# Substitutions in a minibinder directed at a DUF1499 domain protein

A tryptophan in a loop, flanked by glycine and methionine, was the most distinctive residue of the site addressed on the target, a DUF1499 domain-containing protein from Flavobacteriales. The site also included a neighbouring strand tryptophan and a second loop bearing tyrosine and histidine. The binder was a 68-residue miniprotein. All structures and effects described here came from computation, not from experiment.

Target sequence: MPNDLGVSSDGQLKLPPSTPNCISSQASIEDKEHYMQPWTYDDPKETMQKLVQCIDEFGDTEIILSEDNYIQAVFTTGWMRWKDDVEFYLDSTNKLVHFRSASRIGYGDHGVNRKRMERLKELYNN

Starting binder sequence: GEFHFDYSAVDYSGMTDDDKTEVAIAADDIRVLWRKRRNGEITEAEYDRQVRNLMPPEPYPIVMPGVR

Predicted structure:
């Protein structure tokens, strides 16, 4: 497992790499290749429970760490079985669900990380 | 020689459009690695290692093409 995941004391997930195979809600909004808008939440406990449900419903996933405001999970791709890392962090100041979805290897992803987060957003909003 | 990814060796039966996208990703990433090796930016051993990391787990239904 990569050791460069997690959230800083300032509530920041790791910056995206230079390669396009990462989506981050905390990237600059001008960084169109990496940026995706964070989601919103009302109750943190209900939101954490909902996120776990969404991850499980997505399939081919393993939750590595689940804390009161942070989730680290591994997603396995359908054909090649590549492991990608997905993190969620709840920002209590702005009531935002922040996330980072990143491939472990390679250069491009043909939009797979963005498509994953869009599908998770659909599950989250149901 | 030129880089060539032989899609004819891929067994597409049972693959979704998303699965086919993963094959395309692997081909594009291997093409980048092939150019780096040709240009001396990585060694033959590093090329082989990174190509193996892009392969599906064994037994896999495709033969990953390359320059012979």

The binder's first helix lay across both target loops, the first containing W79 and M80 and the second Y107 and H110. Its second helix reached target W82 and I105, and its proline-rich C-terminal segment ran beside the first loop. Substitutions were always made in the binder, and each mutant was compared with the parent, meaning the best design up to that point.

## 1. D28->L

Modeling suggested that, upon D28->L, the binder lost affinity for the target. D28, in the first helix, had formed a hydrogen bond with target H110. Leucine is similar in size but has no polar group to continue that bond, which may explain why the mutant could not be placed reliably on the target. The parent was kept.

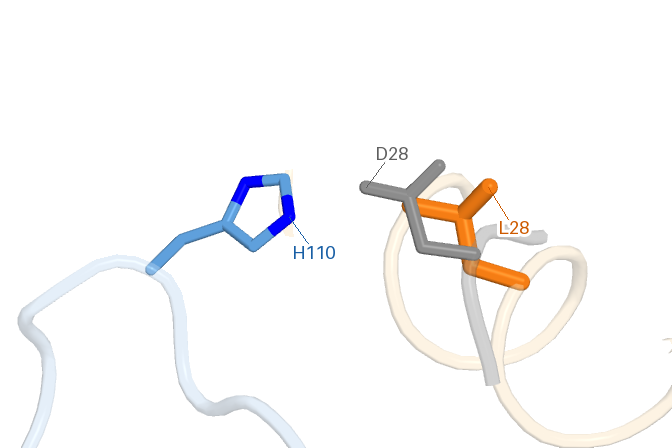
D28->L beside target H110, with the old side chain gray, the new one orange and target residues blue, as in all close-ups. Each close-up shows one of several predicted models, with close polar atoms joined by dashes; the text goes by what most predictions agree on, which may be fewer bonds.

## 2. M15->L, D29->N and P57->G

Binding after M15->L, D29->N and P57->G was predicted to be about the same. Leucine at loop position 15 rested against target W79, as methionine had. In the first helix, N29 preserved the aspartate's hydrogen bonds to the backbone of target Y107 and G108, suggesting that these did not require a charge. Glycine gave up the contact of P57 with target R81. The combination was tolerated but not adopted.

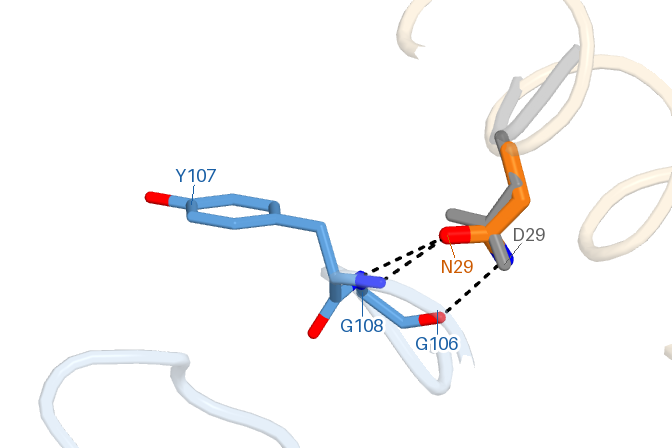
D29->N with target G106, Y107 and G108.

## 3. E22->Q, D29->E and L54->I

E22->Q, D29->E and L54->I were examined together, and the prediction was reduced binding. No dependable complex emerged. Binder E22 had hydrogen-bonded to target T77 and the backbone of G78, W79 and M80, while D29 had engaged the second loop. L54, in the second helix, had lain against target W82 and I105. Changes of charge, length or branching could each have disturbed these fits, and their effects were not separated. The parent was unchanged.

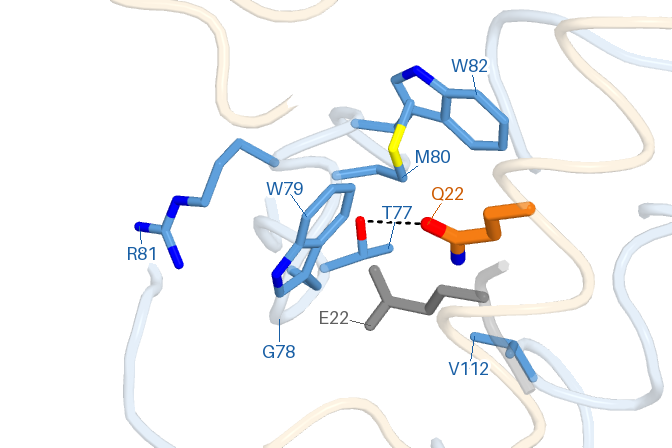
E22->Q with target residues T77 to W82 and V112.

## 4. V23->Y

The computed outcome of V23->Y was a loss of binding to the target. Valine, in the first helix, had made a small hydrophobic contact with target M80. The much larger tyrosine may have crowded that loop, although the mutant's position was too uncertain to show this. Valine was retained.

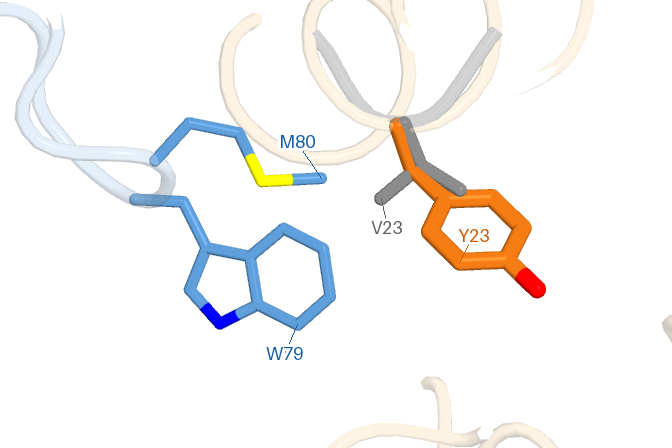
V23->Y near target W79 and M80.

## 5. V23->S, A26->K and P56->V

The variant with V23->S, A26->K and P56->V was predicted to be a worse binder than the parent. Binder V23 and the loop residue P56 had both touched target M80, and A26 had sat against target W82. Serine offers less nonpolar surface, lysine places a long, charged chain where a methyl group had fitted, and valine lacks proline's backbone constraint. Without a credible bound arrangement, no single cause could be assigned. None of the substitutions was kept.

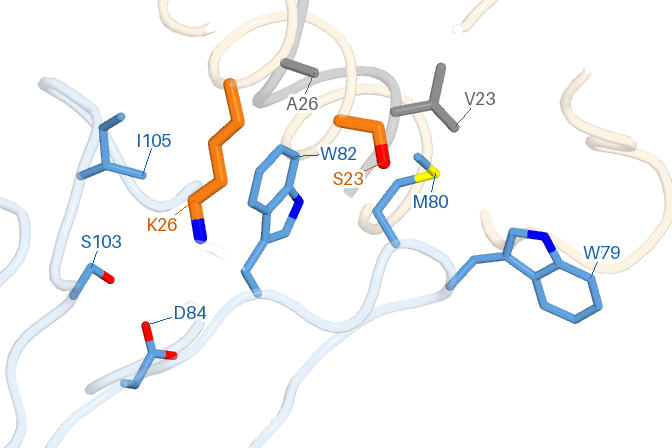
A26->K and V23->S near target W79, M80, W82 and I105.

## 6. A24->L

Given A24->L, the binder was expected to bind the target better. Alanine, in the first helix, had only grazed target H110, whereas leucine reached far enough to lie against it. Covering more of the histidine probably supplied the gain. Binder E22 also came into contact with target W82, while V23 lost touch with target M80. This mutant became the parent.

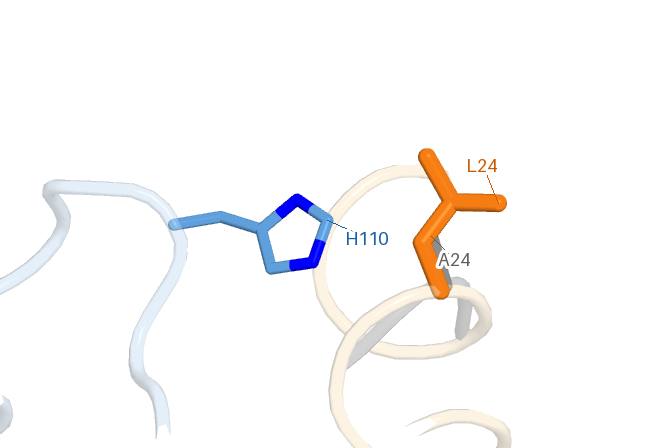
A24->L beside target H110.

## 7. E22->F

Modeling suggested that, upon E22->F, the binder lost much of its affinity, and no well-defined complex remained. The glutamate had nestled among target T77, W79, M80 and W82, hydrogen-bonding to T77 and the first loop's backbone. A carboxylate is well suited to gathering backbone NH groups, and a phenyl ring cannot replace it. Despite its aromatic surroundings, this position appeared to need a polar group. E22 was retained.

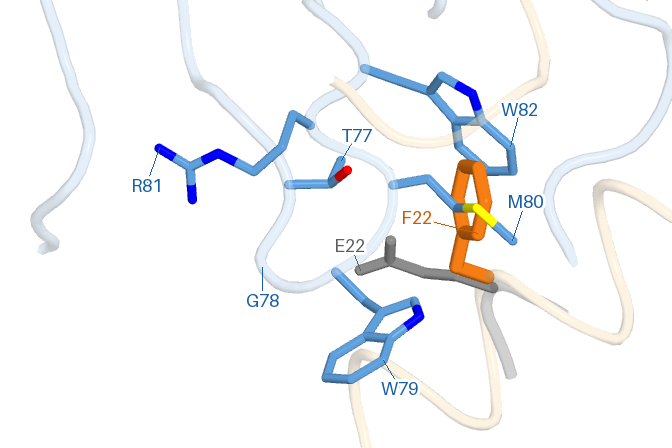
E22->F, superimposed on the parent's pose, with target residues T77 to W82.

## 8. M15->V

Binding after M15->V was predicted to be far weaker. Methionine had extended from a binder loop to target W79, and the mutant lacked a trustworthy binding mode. Since leucine had been tolerated here within mutant 2, the short, beta-branched valine may simply have covered the indole ring less well. The parent was kept.

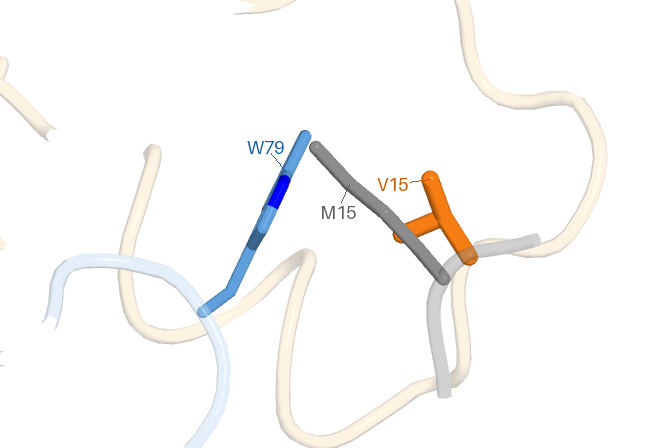
M15->V beside target W79.

## 9. D28->N, V32->D and K36->Y

For D28->N, V32->D and K36->Y together, the prediction was greatly reduced binding. All lay in the first helix, where D28 had hydrogen-bonded to target H110, and V32 and K36 had leaned against target Y107. Removing the charge near the histidine, adding one beside the tyrosine ring or introducing bulk at position 36 could each have contributed. The modelled complex was too uncertain to distinguish these possibilities, and the mutant was discarded.

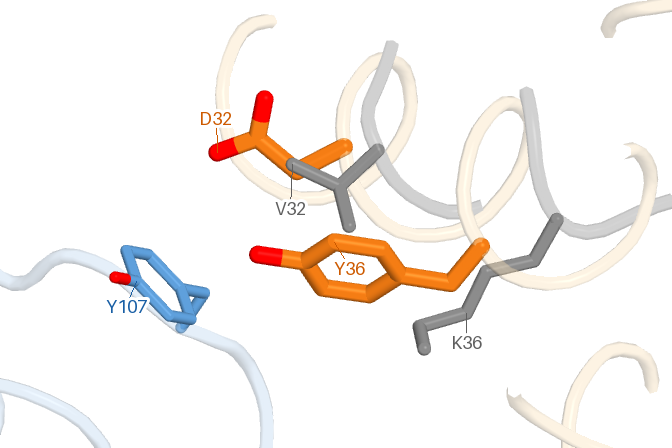
K36->Y and V32->D near target Y107.

## 10. D29->Y

The computed outcome of D29->Y was a gain in binding to the target. Tyrosine gave up the aspartate's hydrogen bonds to the backbone of target Y107 and G108 but remained against G106 and Y107. A broad ring can lie close to a glycine-rich loop and costs less to bury than a carboxylate, which may have outweighed the lost bonds. Binder D28 settled against target H110, while L33 and K36 lost contact with target Y107. This mutant, carrying L24 and Y29, became the parent.

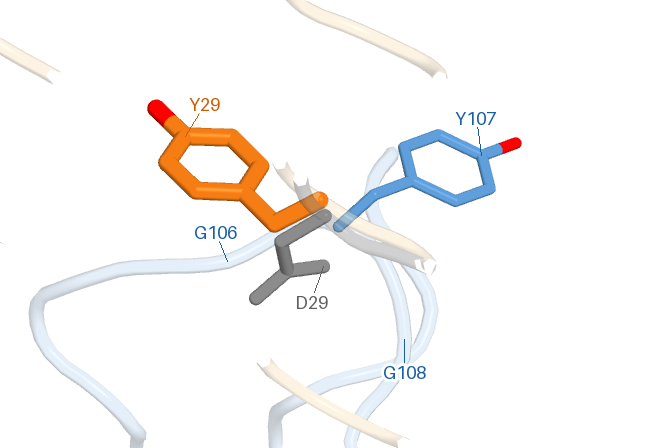
D29->Y with target G106, Y107 and G108.

## 11. V32->Y

The V32->Y variant was predicted to be about as good a binder as the parent. Tyrosine, one helical turn beyond position 29, touched target Y107 just as valine had. The larger ring was accommodated but found no additional partner. The parent was unchanged.

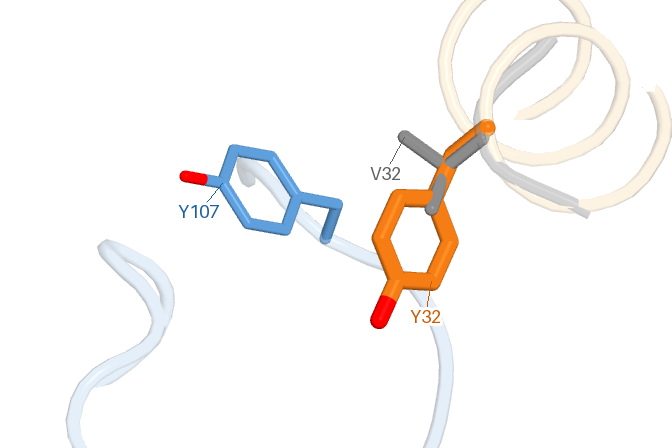
V32->Y beside target Y107.

## 12. M15->V

Given M15->V, now alongside Y29, the binder was expected to bind the target worse. This time a complex was resolved, with valine still touching target W79. Binder D19 and V23 gained contacts with the first loop, but E22 no longer rested against target T77, and L54 lost its backbone hydrogen bond to target W82. The shorter side chain may have shifted the binder's seating. The penalty was milder than in mutant 8, but methionine was again retained.

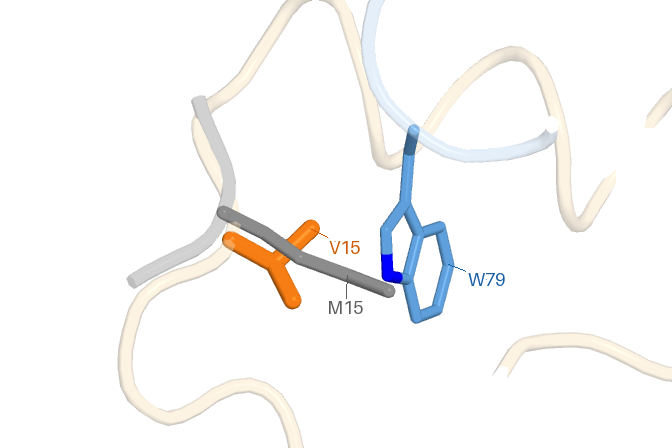
M15->V beside target W79.

## 13. V32->Y, V63->I and P65->K

Modeling suggested that, upon V32->Y, V63->I and P65->K, the binder gained a great deal of affinity. In the third helix, V63 had made no persistent target contact, whereas isoleucine reached target W79 and M80. Binder V23 and P59 also gained contact with W79, and M55 with M80, while T21 lost touch with target H110 and E22 lay less closely against target T77.

Y32 remained against target Y107, and position 65 made no lasting contact as either proline or lysine. Because V32->Y alone had been neutral, fuller hydrophobic enclosure of the first loop was a plausible explanation. However, I63 was not tested alone, and removing P65 might have helped reposition the segment. All three substitutions passed into the new parent.

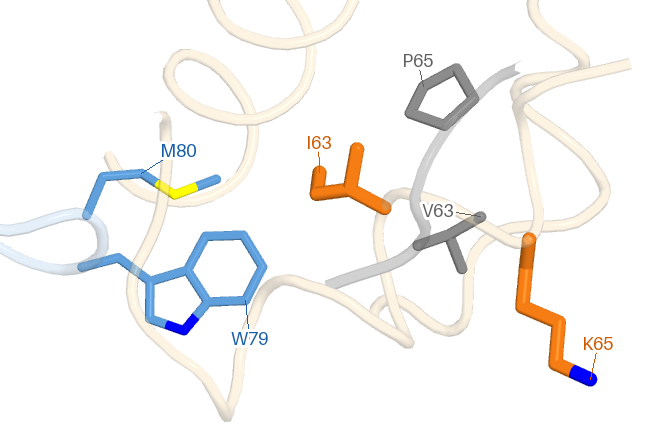
V63->I and P65->K with target W79 and M80.

## 14. Y29->F

Binding after Y29->F was predicted to be essentially the same. Phenylalanine lay against target G106 and Y107 as tyrosine had. The hydroxyl therefore seemed dispensable, supporting the inference that the ring provided the benefit at this position. Y29 was kept.

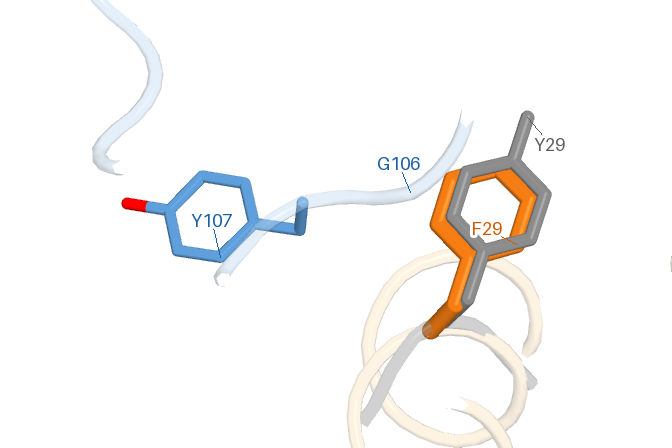
Y29->F with target G106 and Y107.

## 15. P56->Y

P56->Y was examined next, and the prediction was reduced binding. Proline, in the loop after the second helix, had rested on target M80, but tyrosine found no consistent target partner. The compact, rigid proline probably suited this spot better than a large side chain on a freer backbone. The parent was kept.

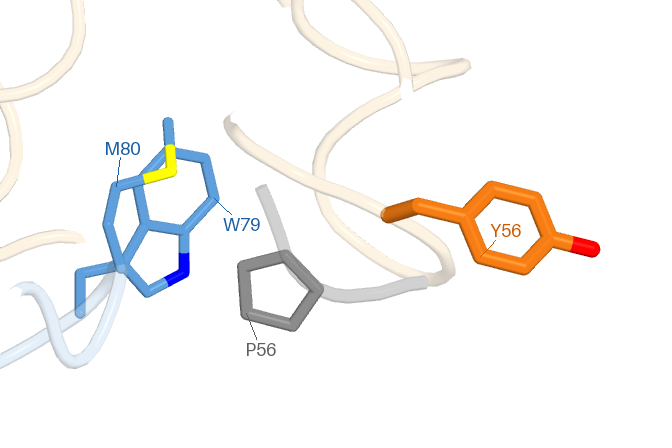
P56->Y near target W79 and M80.

## 16. P59->V

The computed outcome of P59->V was a loss of binding to the target. Valine preserved the contacts of this third-helix proline with target W79 and M80, but binder M55 lost its contact with M80. The contacts at position 59 itself did not explain the result, and proline may have served to hold the surrounding segment in shape. P59 was retained.

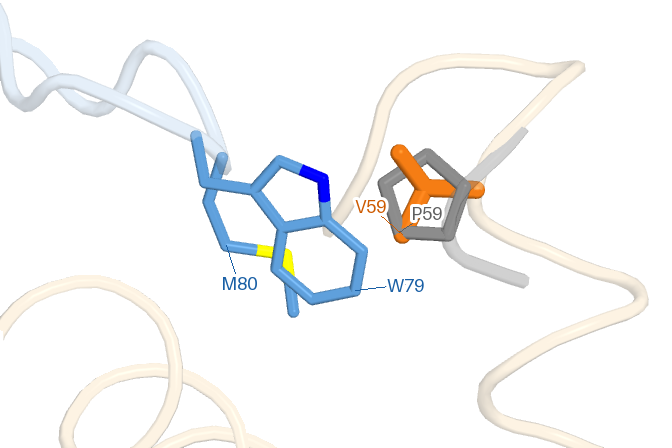
P59->V with target W79 and M80.

## 17. D19->F, E22->I and I25->T

The variant with D19->F, E22->I and I25->T was predicted to be a far worse binder than the parent, with no convincing placement on the target. Along the first helix, D19 had touched target W79, E22 had hydrogen-bonded to the first loop, and I25 had spanned target W82, D109 and H110. Isoleucine could not supply the glutamate's bonds, echoing mutant 7, but added bulk at position 19 and reduced nonpolar surface at position 25 may also have mattered. The mutant was discarded.

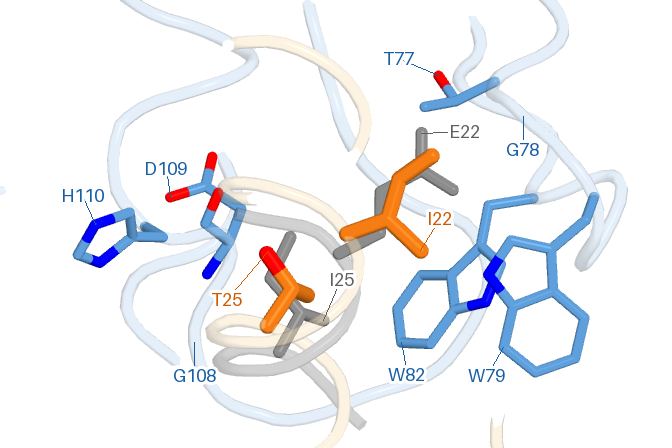
E22->I and I25->T with target T77, G78, W79, W82, D109 and H110.

## 18. S8->D

Given S8->D, the binder was expected to bind the target much as before. Neither serine nor aspartate at this N-terminal loop position made a sustained target contact, so the added charge presumably had little to act on. The parent was unchanged.

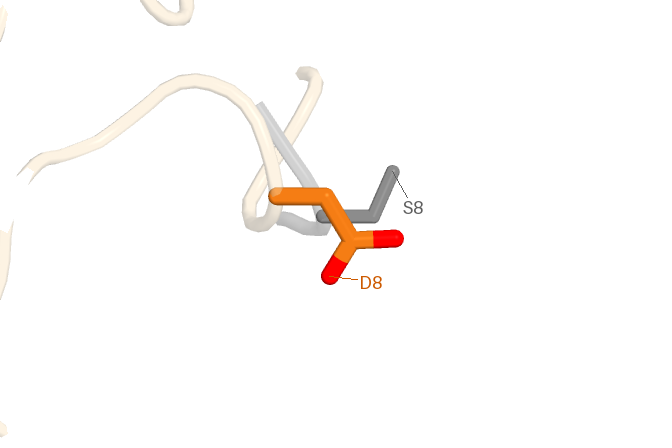
S8->D, with no target residue close enough to be drawn.

## The final design and the preferences of the site

Mutant 13 was the best design overall, differing from the start by A24->L, D29->Y, V32->Y, V63->I and P65->K. Its interface was modelled with confidence, and its predicted binding was far stronger than that of the starting binder.

Final binder sequence: GEFHFDYSAVDYSGMTDDDKTEVLIAADYIRYLWRKRRNGEITEAEYDRQVRNLMPPEPYPIIMKGVR

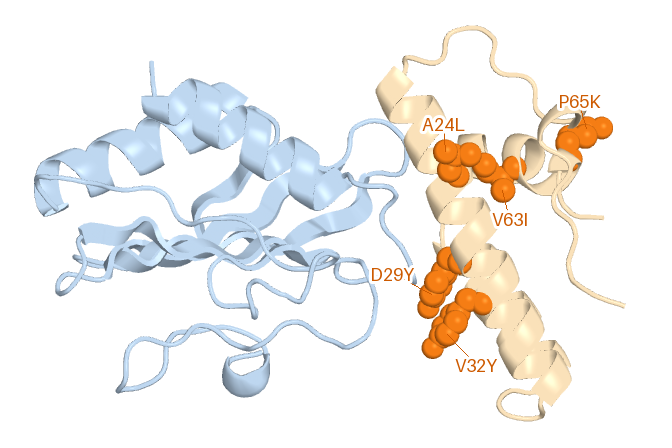
The final complex, with the target pale blue, the binder pale orange and side chains that differ from the start shown as orange spheres.

At the target's first loop, the predictions favored a polar anchor within a hydrophobic enclosure. Binder E22 hydrogen-bonded to target T77 and the loop backbone, and every mutant replacing it fared worse. Around it, binder M15, V23, M55, P56, P59, I62 and I63 covered target W79 and M80, with a long side chain preferred at position 15 and proline at 56 and 59. Binder I25, A26 and L54 lay against target W82, and D18 formed a salt bridge with target K115, although these roles were not tested individually.

At the second loop, the predictions favored leucine at binder position 24 and a hydrogen-bonding aspartate at 28, both against target H110. An aromatic ring, tyrosine or phenylalanine, was preferred at 29 against target G106 and Y107, while position 32 accepted valine or tyrosine. The changes to avoid, on these predictions, were nonpolar replacements for E22 or D28, valine at 15, a bulky ring at 23, and loss of P56 or P59.